# Designing a minibinder for a DUF7352 protein

The target is a DUF7352 domain-containing protein from Bacteroidota, possibly just one domain of it.

Target sequence: MKAIYKYQLPIQETHILELPEGYEIIRVEAIDGLFFLWAIVNTNENHPKTKCYLEFYKTGQPFKSEDLESLSFLGTCKLFIGQELCLYVFENFKPLWT

Its site spans strand residues such as Ser72, Phe73 and Glu91, loop residues such as Glu69 and Phe93, and a helical stretch containing Leu96 and Trp97. An 84-residue binder meets it with two helices.

Starting binder: ELEFMYESAKRVARFALRVIRKILENPEGVELEKLKRVYRMAKTVNPRFKRRASELGIEIPELEREVEEAIRELEEVIERRERQ

This is the structural model for those sequences.
Amino acid sequence: MKAIYKYQLPIQETHILELPEGYEIIRVEAIDGLFFLWAIVNTNENHPKTKCYLEFYKTGQPFKSEDLESLSFLGTCKLFIGQELCLYVFENFKPLWT
Amino acid sequence: ELEFMYESAKRVARFALRVIRKILENPEGVELEKLKRVYRMAKTVNPRFKRRASELGIEIPELEREVEEAIRELEEVIERRERQ
Repeated sequence: MKAIYKYQLPIQETHILELPEGYEIIRVEAIDGLFFLWAIVNTNENHPKTKCYLEFYKTGQPFKSEDLESLSFLGTCKLFIGQELCLYVFENFKPLWT
Repeated sequence: ELEFMYESAKRVARFALRVIRKILENPEGVELEKLKRVYRMAKTVNPRFKRRASELGIEIPELEREVEEAIRELEEVIERRERQ
């Protein structure tokens, strides 16, 4: 059985999540100063998990690697910290390859 | 935004295809756990690419087929290694 799960993330530029294999990330959003990610997942408690590597970037922030071929854009998160701050969220598949 | 999501998903699908094809040149030279990690990557990457293409009404059947075939071949290698 599949369902949409909501995952809370701390305010960080990089994250490593363990998500059920076959996850489908459908939304990222900042709410009340916290990052959230929604994914369609298999809800079987014995379903194997895999690592999901996330990177958050501000406008103008250089990417960690010159090569972007492993980065899949997931959307944006907006925070209010005195001004509106927009963060661009990517999943990086390169760590799984290495 | 939808177009950028698609372009990045397509780029990552091509990345996955190259990685799998390199592995398949000499799969015995690759650790079983690395084979599994690449397989899991591809099983996430391919559906996302197909969904993003569908959202824009774009069809790239050659790339979709190549990625699916590469994934099947990798799966067969993994299954063979686990039986040994």

All structures and binding outcomes here are computed, and none has been tested experimentally. Each candidate modifies the running best and is compared with it. Replaced residues always belong to the binder.

## Candidate 1

Q: Binder Glu1, at the chain's tip, only grazes target Phe73. Is lysine in place of Glu1 predicted to disrupt association?

A: Yes, modelled association is disrupted, and the running best stays. Lysine also just grazes Phe73. Binder Ser8 and Phe15 lose contact with target Ser72 and Lys94, respectively, but the local contacts do not explain why.

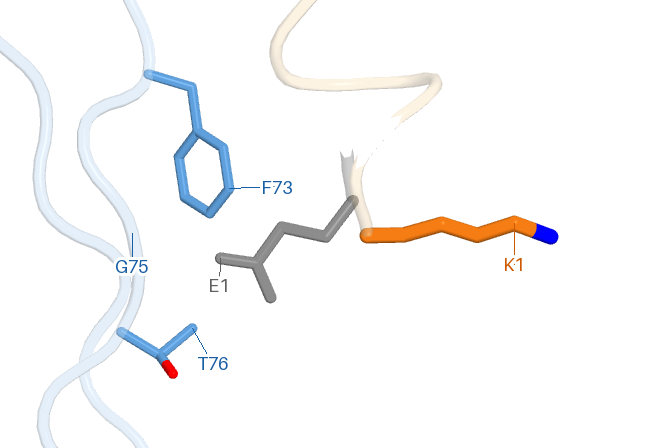
Lysine in place of Glu1 near target Phe73, with the old side chain gray, the new one orange and target residues blue. In every panel, a dashed line is a polar contact in that particular model; the text follows the consensus of the predictions, so the two can differ.

## Candidate 2

Q: Binder Thr44, in helix 2, rests against target Tyr23 and Phe93. Will the modelled target be bound less tightly with valine in place of Thr44?

A: No, more tightly in the prediction, and Val44 is carried forward. Valine keeps both partners and swaps a hydroxyl for a methyl, which probably suits these aromatic neighbours better.

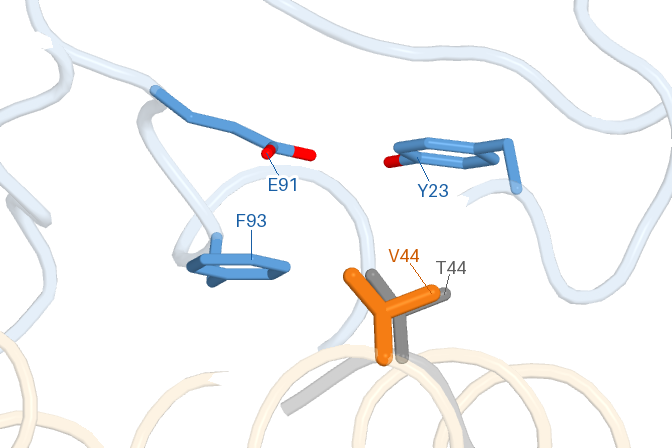
Valine in place of Thr44, with target Tyr23, Glu91 and Phe93.

## Candidate 3

Q: In helix 2, Arg37 hydrogen-bonds to target Leu96's backbone, and Met41 lies against target Phe93 and Leu96. True or false: tryptophan in place of Arg37, with glutamate in place of Met41, strengthens predicted binding.

A: False; predicted binding weakens, and both are dropped. Trp37 touches Leu96 without the hydrogen bond. Glu41 hydrogen-bonds to target Thr50 but brings negative charge to a greasy patch near target Glu91. Either could be costly.

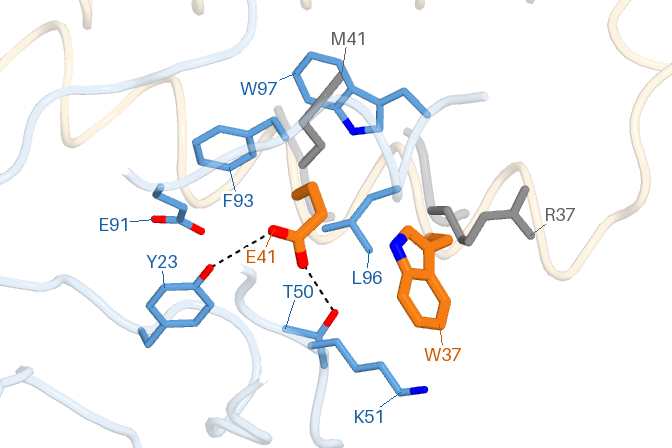
Tryptophan in place of Arg37 and glutamate in place of Met41, with target Glu91, Phe93 and Leu96.

## Candidate 4

Q: Ser8, in helix 1, touches target Ser72 and hydrogen-bonds to target Phe73's backbone; Arg40, in helix 2, forms a salt bridge with target Glu21. Could you tell me whether threonine in place of Ser8, with asparagine in place of Arg40, loses or gains predicted affinity?

A: It gains predicted affinity, and both are kept. Thr8 retains serine's contacts and adds packing against Phe73, plausibly through its extra methyl. Asn40 hydrogen-bonds to Glu21, and binder Lys34 now bonds to target Trp97's backbone. The credit cannot be divided.

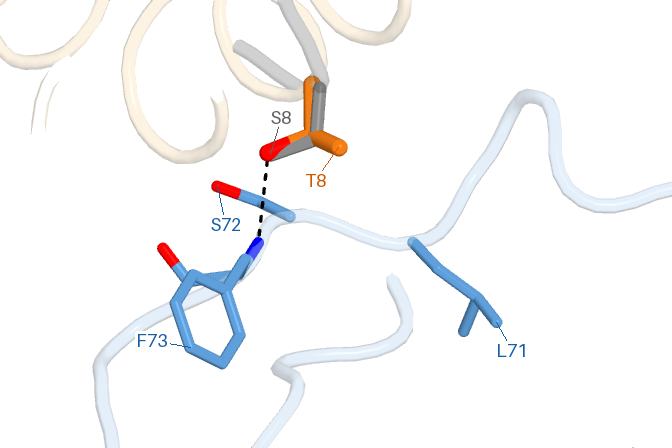
Threonine in place of Ser8, with target Leu71, Ser72 and Phe73.

## Candidate 5

Q: Phe4, in helix 1, sits against target Phe73 and Phe90. Is leucine in place of Phe4 expected to disrupt association?

A: No, modelled association is essentially unaffected, and the running best stays. Leucine loses Phe90 but still meets Phe73, which appears sufficient.

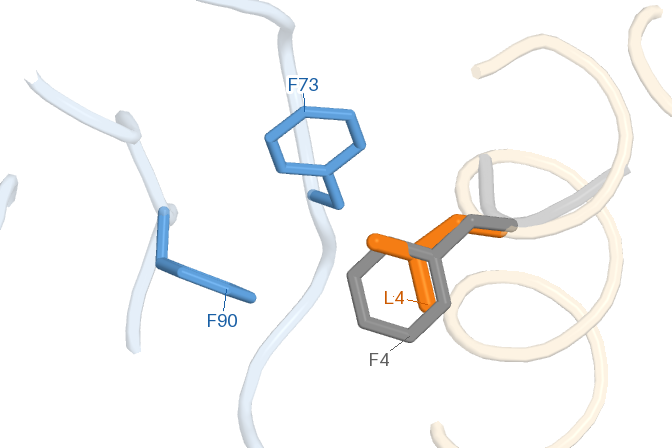
Leucine in place of Phe4, with target Phe73 and Phe90.

## Candidate 6

Q: Arg11, in helix 1, touches target Leu68 and Glu69 and bonds to the former's backbone. Arg48, in helix 2, hydrogen-bonds to target Ser72, pairs with Glu91 and lies against Phe93. Will predicted binding be less tight with glutamine in place of both arginines?

A: Yes, far less tight in the prediction, so both are dropped. The binder cannot be placed reliably, leaving its contacts unknown. Removing two positive charges beside target glutamates is a plausible cause.

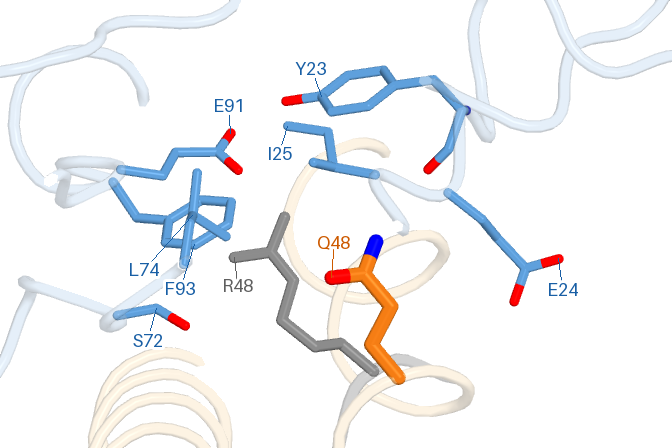
Glutamine in place of Arg48, overlaid on the earlier pose, with target Ser72, Glu91 and Phe93.

## Candidate 7

Q: Gln84, the binder's last residue, has no lasting target contact. True or false: glutamate in place of Gln84 strengthens predicted binding.

A: False; predicted binding is essentially unchanged, and Gln84 stays. Glutamate finds no partner either, probably being too distant to matter.

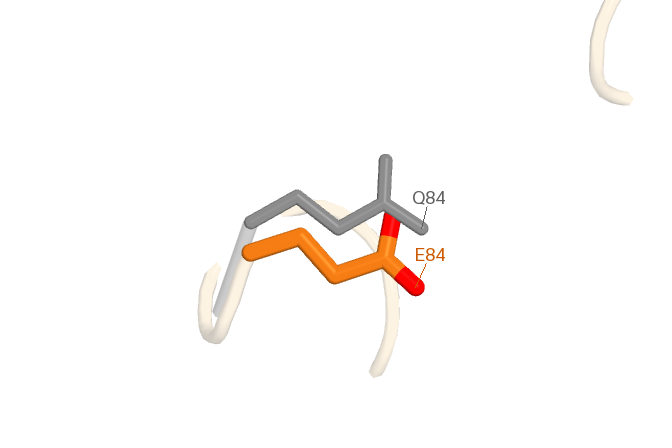
Glutamate in place of Gln84, with no target residue close enough to draw.

## Candidate 8

Q: Tyr39, in helix 2, makes no consistent target contact. Does phenylalanine in place of Tyr39 lose or gain predicted affinity?

A: Neither, by the prediction, and Tyr39 stays. Phenylalanine also remains clear of the target, so the hydroxyl seems unimportant to the interface.

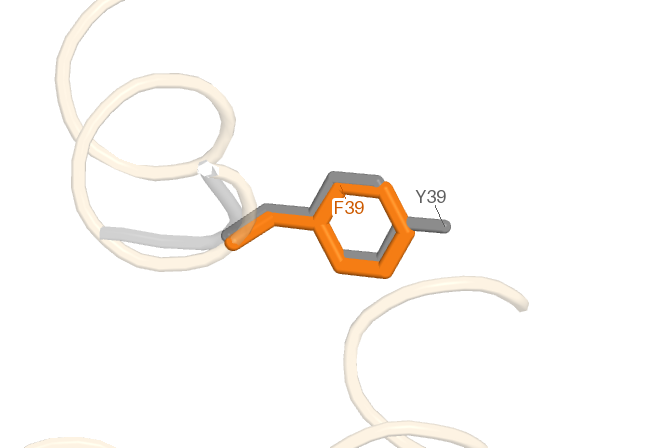
Phenylalanine in place of Tyr39, with no target residue close enough to draw.

## Candidate 9

Q: Binder Glu1 and Phe4 now both touch target Phe73, and Phe4 also meets Phe90. Phe15, in helix 1, spans target Glu69, Ser70, Phe93, Lys94 and Trp97; Pro47, in helix 2, brushes target Glu24. Is association predicted to be disrupted by aspartate in place of Glu1, leucine in place of Phe4, tryptophan in place of Phe15 and alanine in place of Pro47?

A: No, modelled association is promoted, and all four are carried forward. Asp1 grazes Phe73, Leu4 rests against it, and Ala47 has no steady partner. Trp15 keeps phenylalanine's partners, and binder Val44 gains target Gly22. The larger ring may cover its patch better, and alanine may steady the helix, but only Leu4 has been tried alone, with no clear effect.

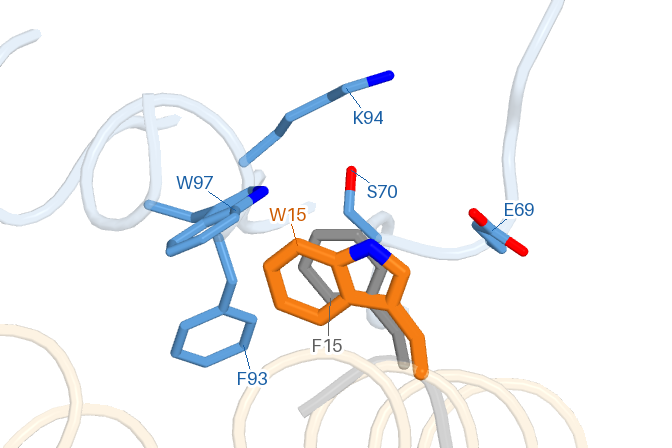
Tryptophan in place of Phe15, with target Glu69, Ser70, Phe93, Lys94 and Trp97.

## Candidate 10

Q: In helix 1, Val12 nestles against target Ser70, Leu71, Ser72 and Phe93, and Ile23 touches target Trp97. Binder Arg37 and Met41 hold target Leu96, with Met41 also on Phe93. Will predicted binding be less tight with isoleucine in place of Val12, methionine in place of Ile23, serine in place of Arg37 and tyrosine in place of Met41?

A: Yes, less tight in the prediction, and none is kept. Ile12 retains its partners, but Met23 leaves Trp97 and Ser37 loses the backbone bond to Leu96. Tyr41 adds hydrogen bonds to target Thr50 and Lys51 while giving up Phe93. The new contacts apparently fail to repay the losses.

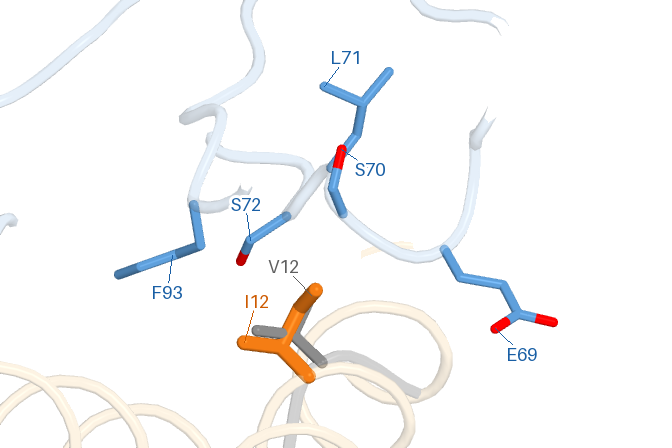
Isoleucine in place of Val12, with target Ser70, Leu71, Ser72 and Phe93.

## Candidate 11

Q: Binder Leu4 touches target Phe73; binder Arg48 bonds to target Ser72 and Glu91 and lies against Leu74 and Phe93. True or false: isoleucine in place of Leu4, with tyrosine in place of Arg48, strengthens predicted binding.

A: False; predicted binding is far weaker, and both are dropped. Ile4 keeps Phe73. Tyr48 touches more of the target and hydrogen-bonds to Glu91 and the Ile25 backbone, but loses the salt bridge and the Ser72 bond. Those losses are the likelier cause.

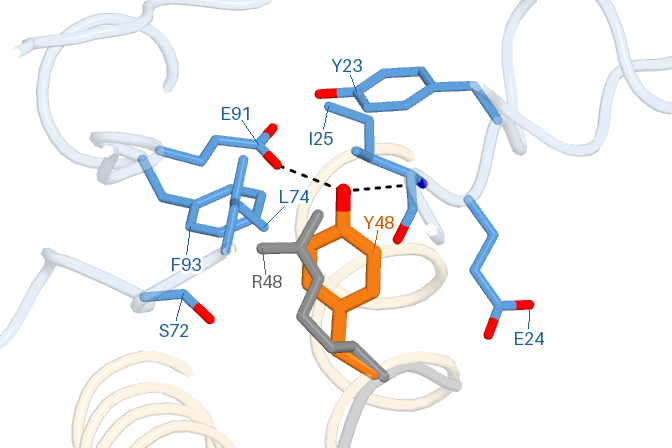
Tyrosine in place of Arg48, with target Ile25, Ser72, Glu91 and Phe93.

## Candidate 12

Q: Binder Asp1 makes only glancing contact with target Phe73. Does asparagine in place of Asp1 lose or gain predicted affinity?

A: Neither, in the model, and Asp1 stays. Asparagine is equally peripheral. Binder Arg51 loses its salt bridge with target Glu24, apparently at little cost.

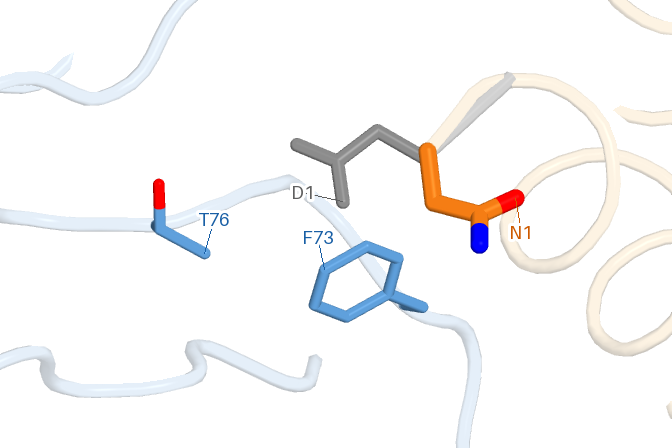
Asparagine in place of Asp1, with target Phe73 and Thr76.

## Candidate 13

Q: Binder Leu4 meets target Phe73. In helix 2, Val38 touches target Trp97, Val44 touches Gly22, Tyr23 and Phe93, and Arg48 links Ser72 and Glu91. Is association predicted to be disrupted by methionine in place of Leu4, alanine in place of Val38, isoleucine in place of Val44 and asparagine in place of Arg48?

A: Yes, modelled association is disrupted, and none is kept. Met4 and Ala38 retain their partners, while Ile44 loses Gly22. Asn48 keeps only the Ser72 bond, and binder residues 34, 37 and 40 lose their earlier hydrogen bonds. The missing salt bridge may again contribute.

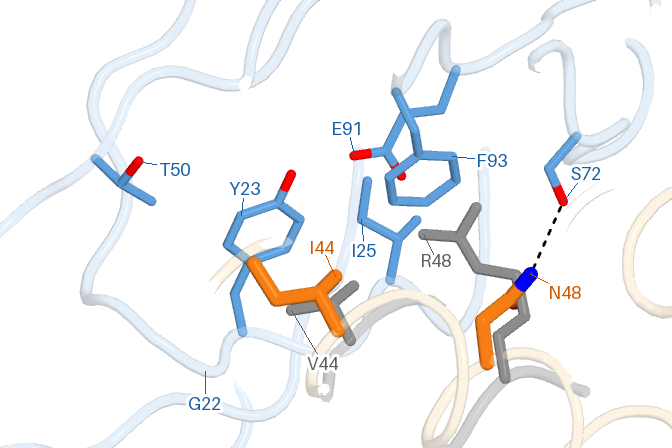
Isoleucine in place of Val44 and asparagine in place of Arg48, with target Tyr23, Ser72, Glu91 and Phe93.

## Candidate 14

Q: Arg51, in helix 2, forms a salt bridge with target Glu24. Will predicted binding be less tight with tryptophan in place of Arg51?

A: No, about equally tight in the prediction, and Arg51 stays. Tryptophan leans on target Ile26 instead. Either this compensates or the salt bridge contributes little.

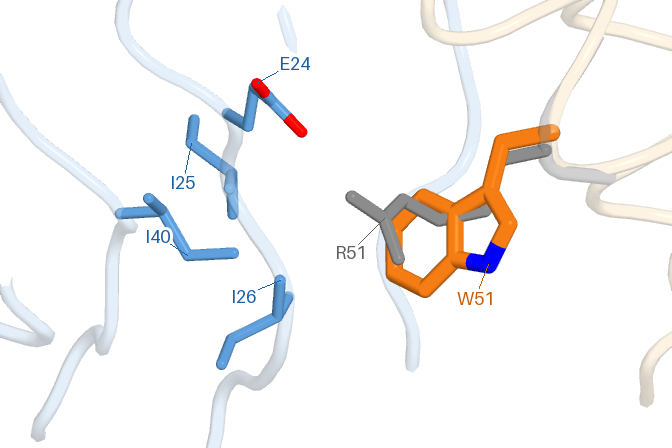
Tryptophan in place of Arg51, with target Glu24 and Ile26.

## Candidate 15

Q: Met5, in helix 1, touches target Phe73, and binder Met41 covers target Phe93 and Leu96. True or false: valine in place of both methionines strengthens predicted binding.

A: False; predicted binding is far weaker, and both are dropped. The valines keep those partners and Val41 adds target Trp97, although binder Ile23 loses it. The contacts hardly explain so large a drop; short, branched valine may fill space and support helices less well.

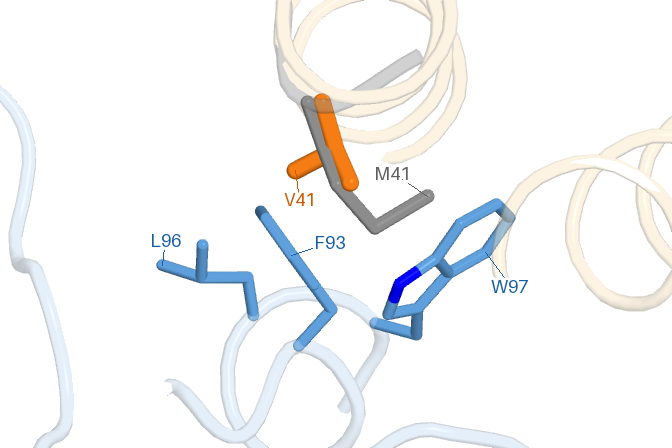
Valine in place of Met41, with target Phe93, Leu96 and Trp97.

## Candidate 16

Q: Binder Met41 and Arg48 both touch target Phe93, and Arg48 pairs with target Glu91. Does glutamate in place of Met41, with tyrosine in place of Arg48, lose or gain predicted affinity?

A: It loses a great deal of predicted affinity, and both are dropped. No dependable arrangement of the complex emerges. Adding negative charge near Glu91 while removing its positive partner is a likely reason.

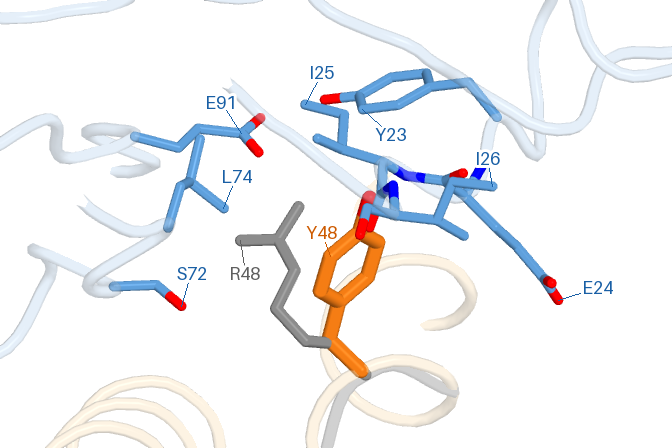
Tyrosine in place of Arg48, overlaid on the earlier pose, with target Ser72, Leu74 and Glu91.

## Candidate 17

Q: Binder Val12 sits against target Ser70, Leu71, Ser72 and Phe93; Arg52, in helix 2, skims target Phe73 and Leu74. Is isoleucine in place of both Val12 and Arg52 predicted to disrupt association?

A: Yes, modelled association is severely disrupted, and neither is kept. Ile12 loses Ser72, Ile52 has no steady partner, and binder Ile23 and Lys34 release target Trp97. The extra bulk at position 12 may shift the helix, though Arg52's removal could also matter.

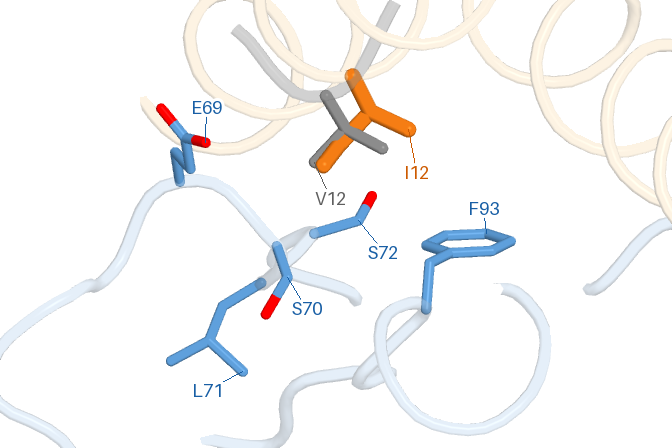
Isoleucine in place of Val12, with target Ser70, Leu71, Ser72 and Phe93.

## The overall best

Candidate 9 is the best design, with a confidently modelled interface and far better predicted binding than the start. It carries Asp1, Leu4, Thr8, Trp15, Asn40, Val44 and Ala47.

Final binder: DLELMYETAKRVARWALRVIRKILENPEGVELEKLKRVYNMAKVVNARFKRRASELGIEIPELEREVEEAIRELEEVIERRERQ

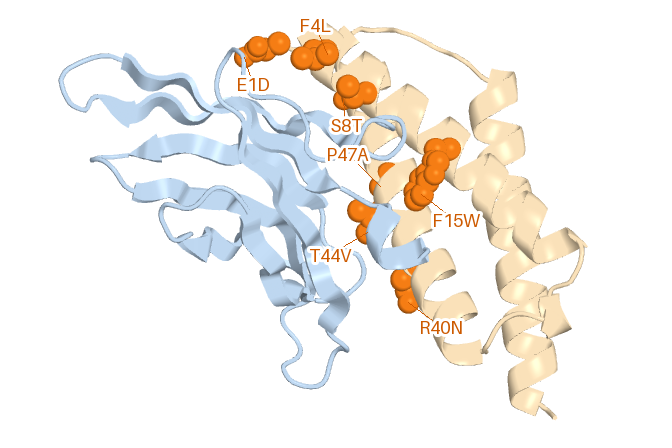
The final complex, with the target pale blue, the binder pale orange and side chains that differ from the start as orange spheres.

## What this target wants

The predictions favor a nonpolar centre around target Phe93, supplied by binder Val12, Met41, Val44, Val45 and a large aromatic at position 15. Valine over threonine at 44 is the one gain traced to a single replacement. Binder Val19, Ile23 and Val38 extend the nonpolar cover to target Trp97. At target Phe73, the favored set is leucine or phenylalanine at binder position 4, methionine at 5 and a small hydroxyl-bearing residue at 8.

Around this centre, the predictions favor keeping binder Arg48 between target Ser72 and Glu91, and binder Arg11 and Arg37 on the target's backbone. Binder positions 39, 51 and 84 tolerate the replacements tried.

They disfavor lysine at binder position 1, isoleucine at 12, and the replacements tried for Met41 and Arg48, especially those that leave target Glu91 without its positive partner. Except for the lysine, these warnings rest on combined replacements, so individual blame remains an inference.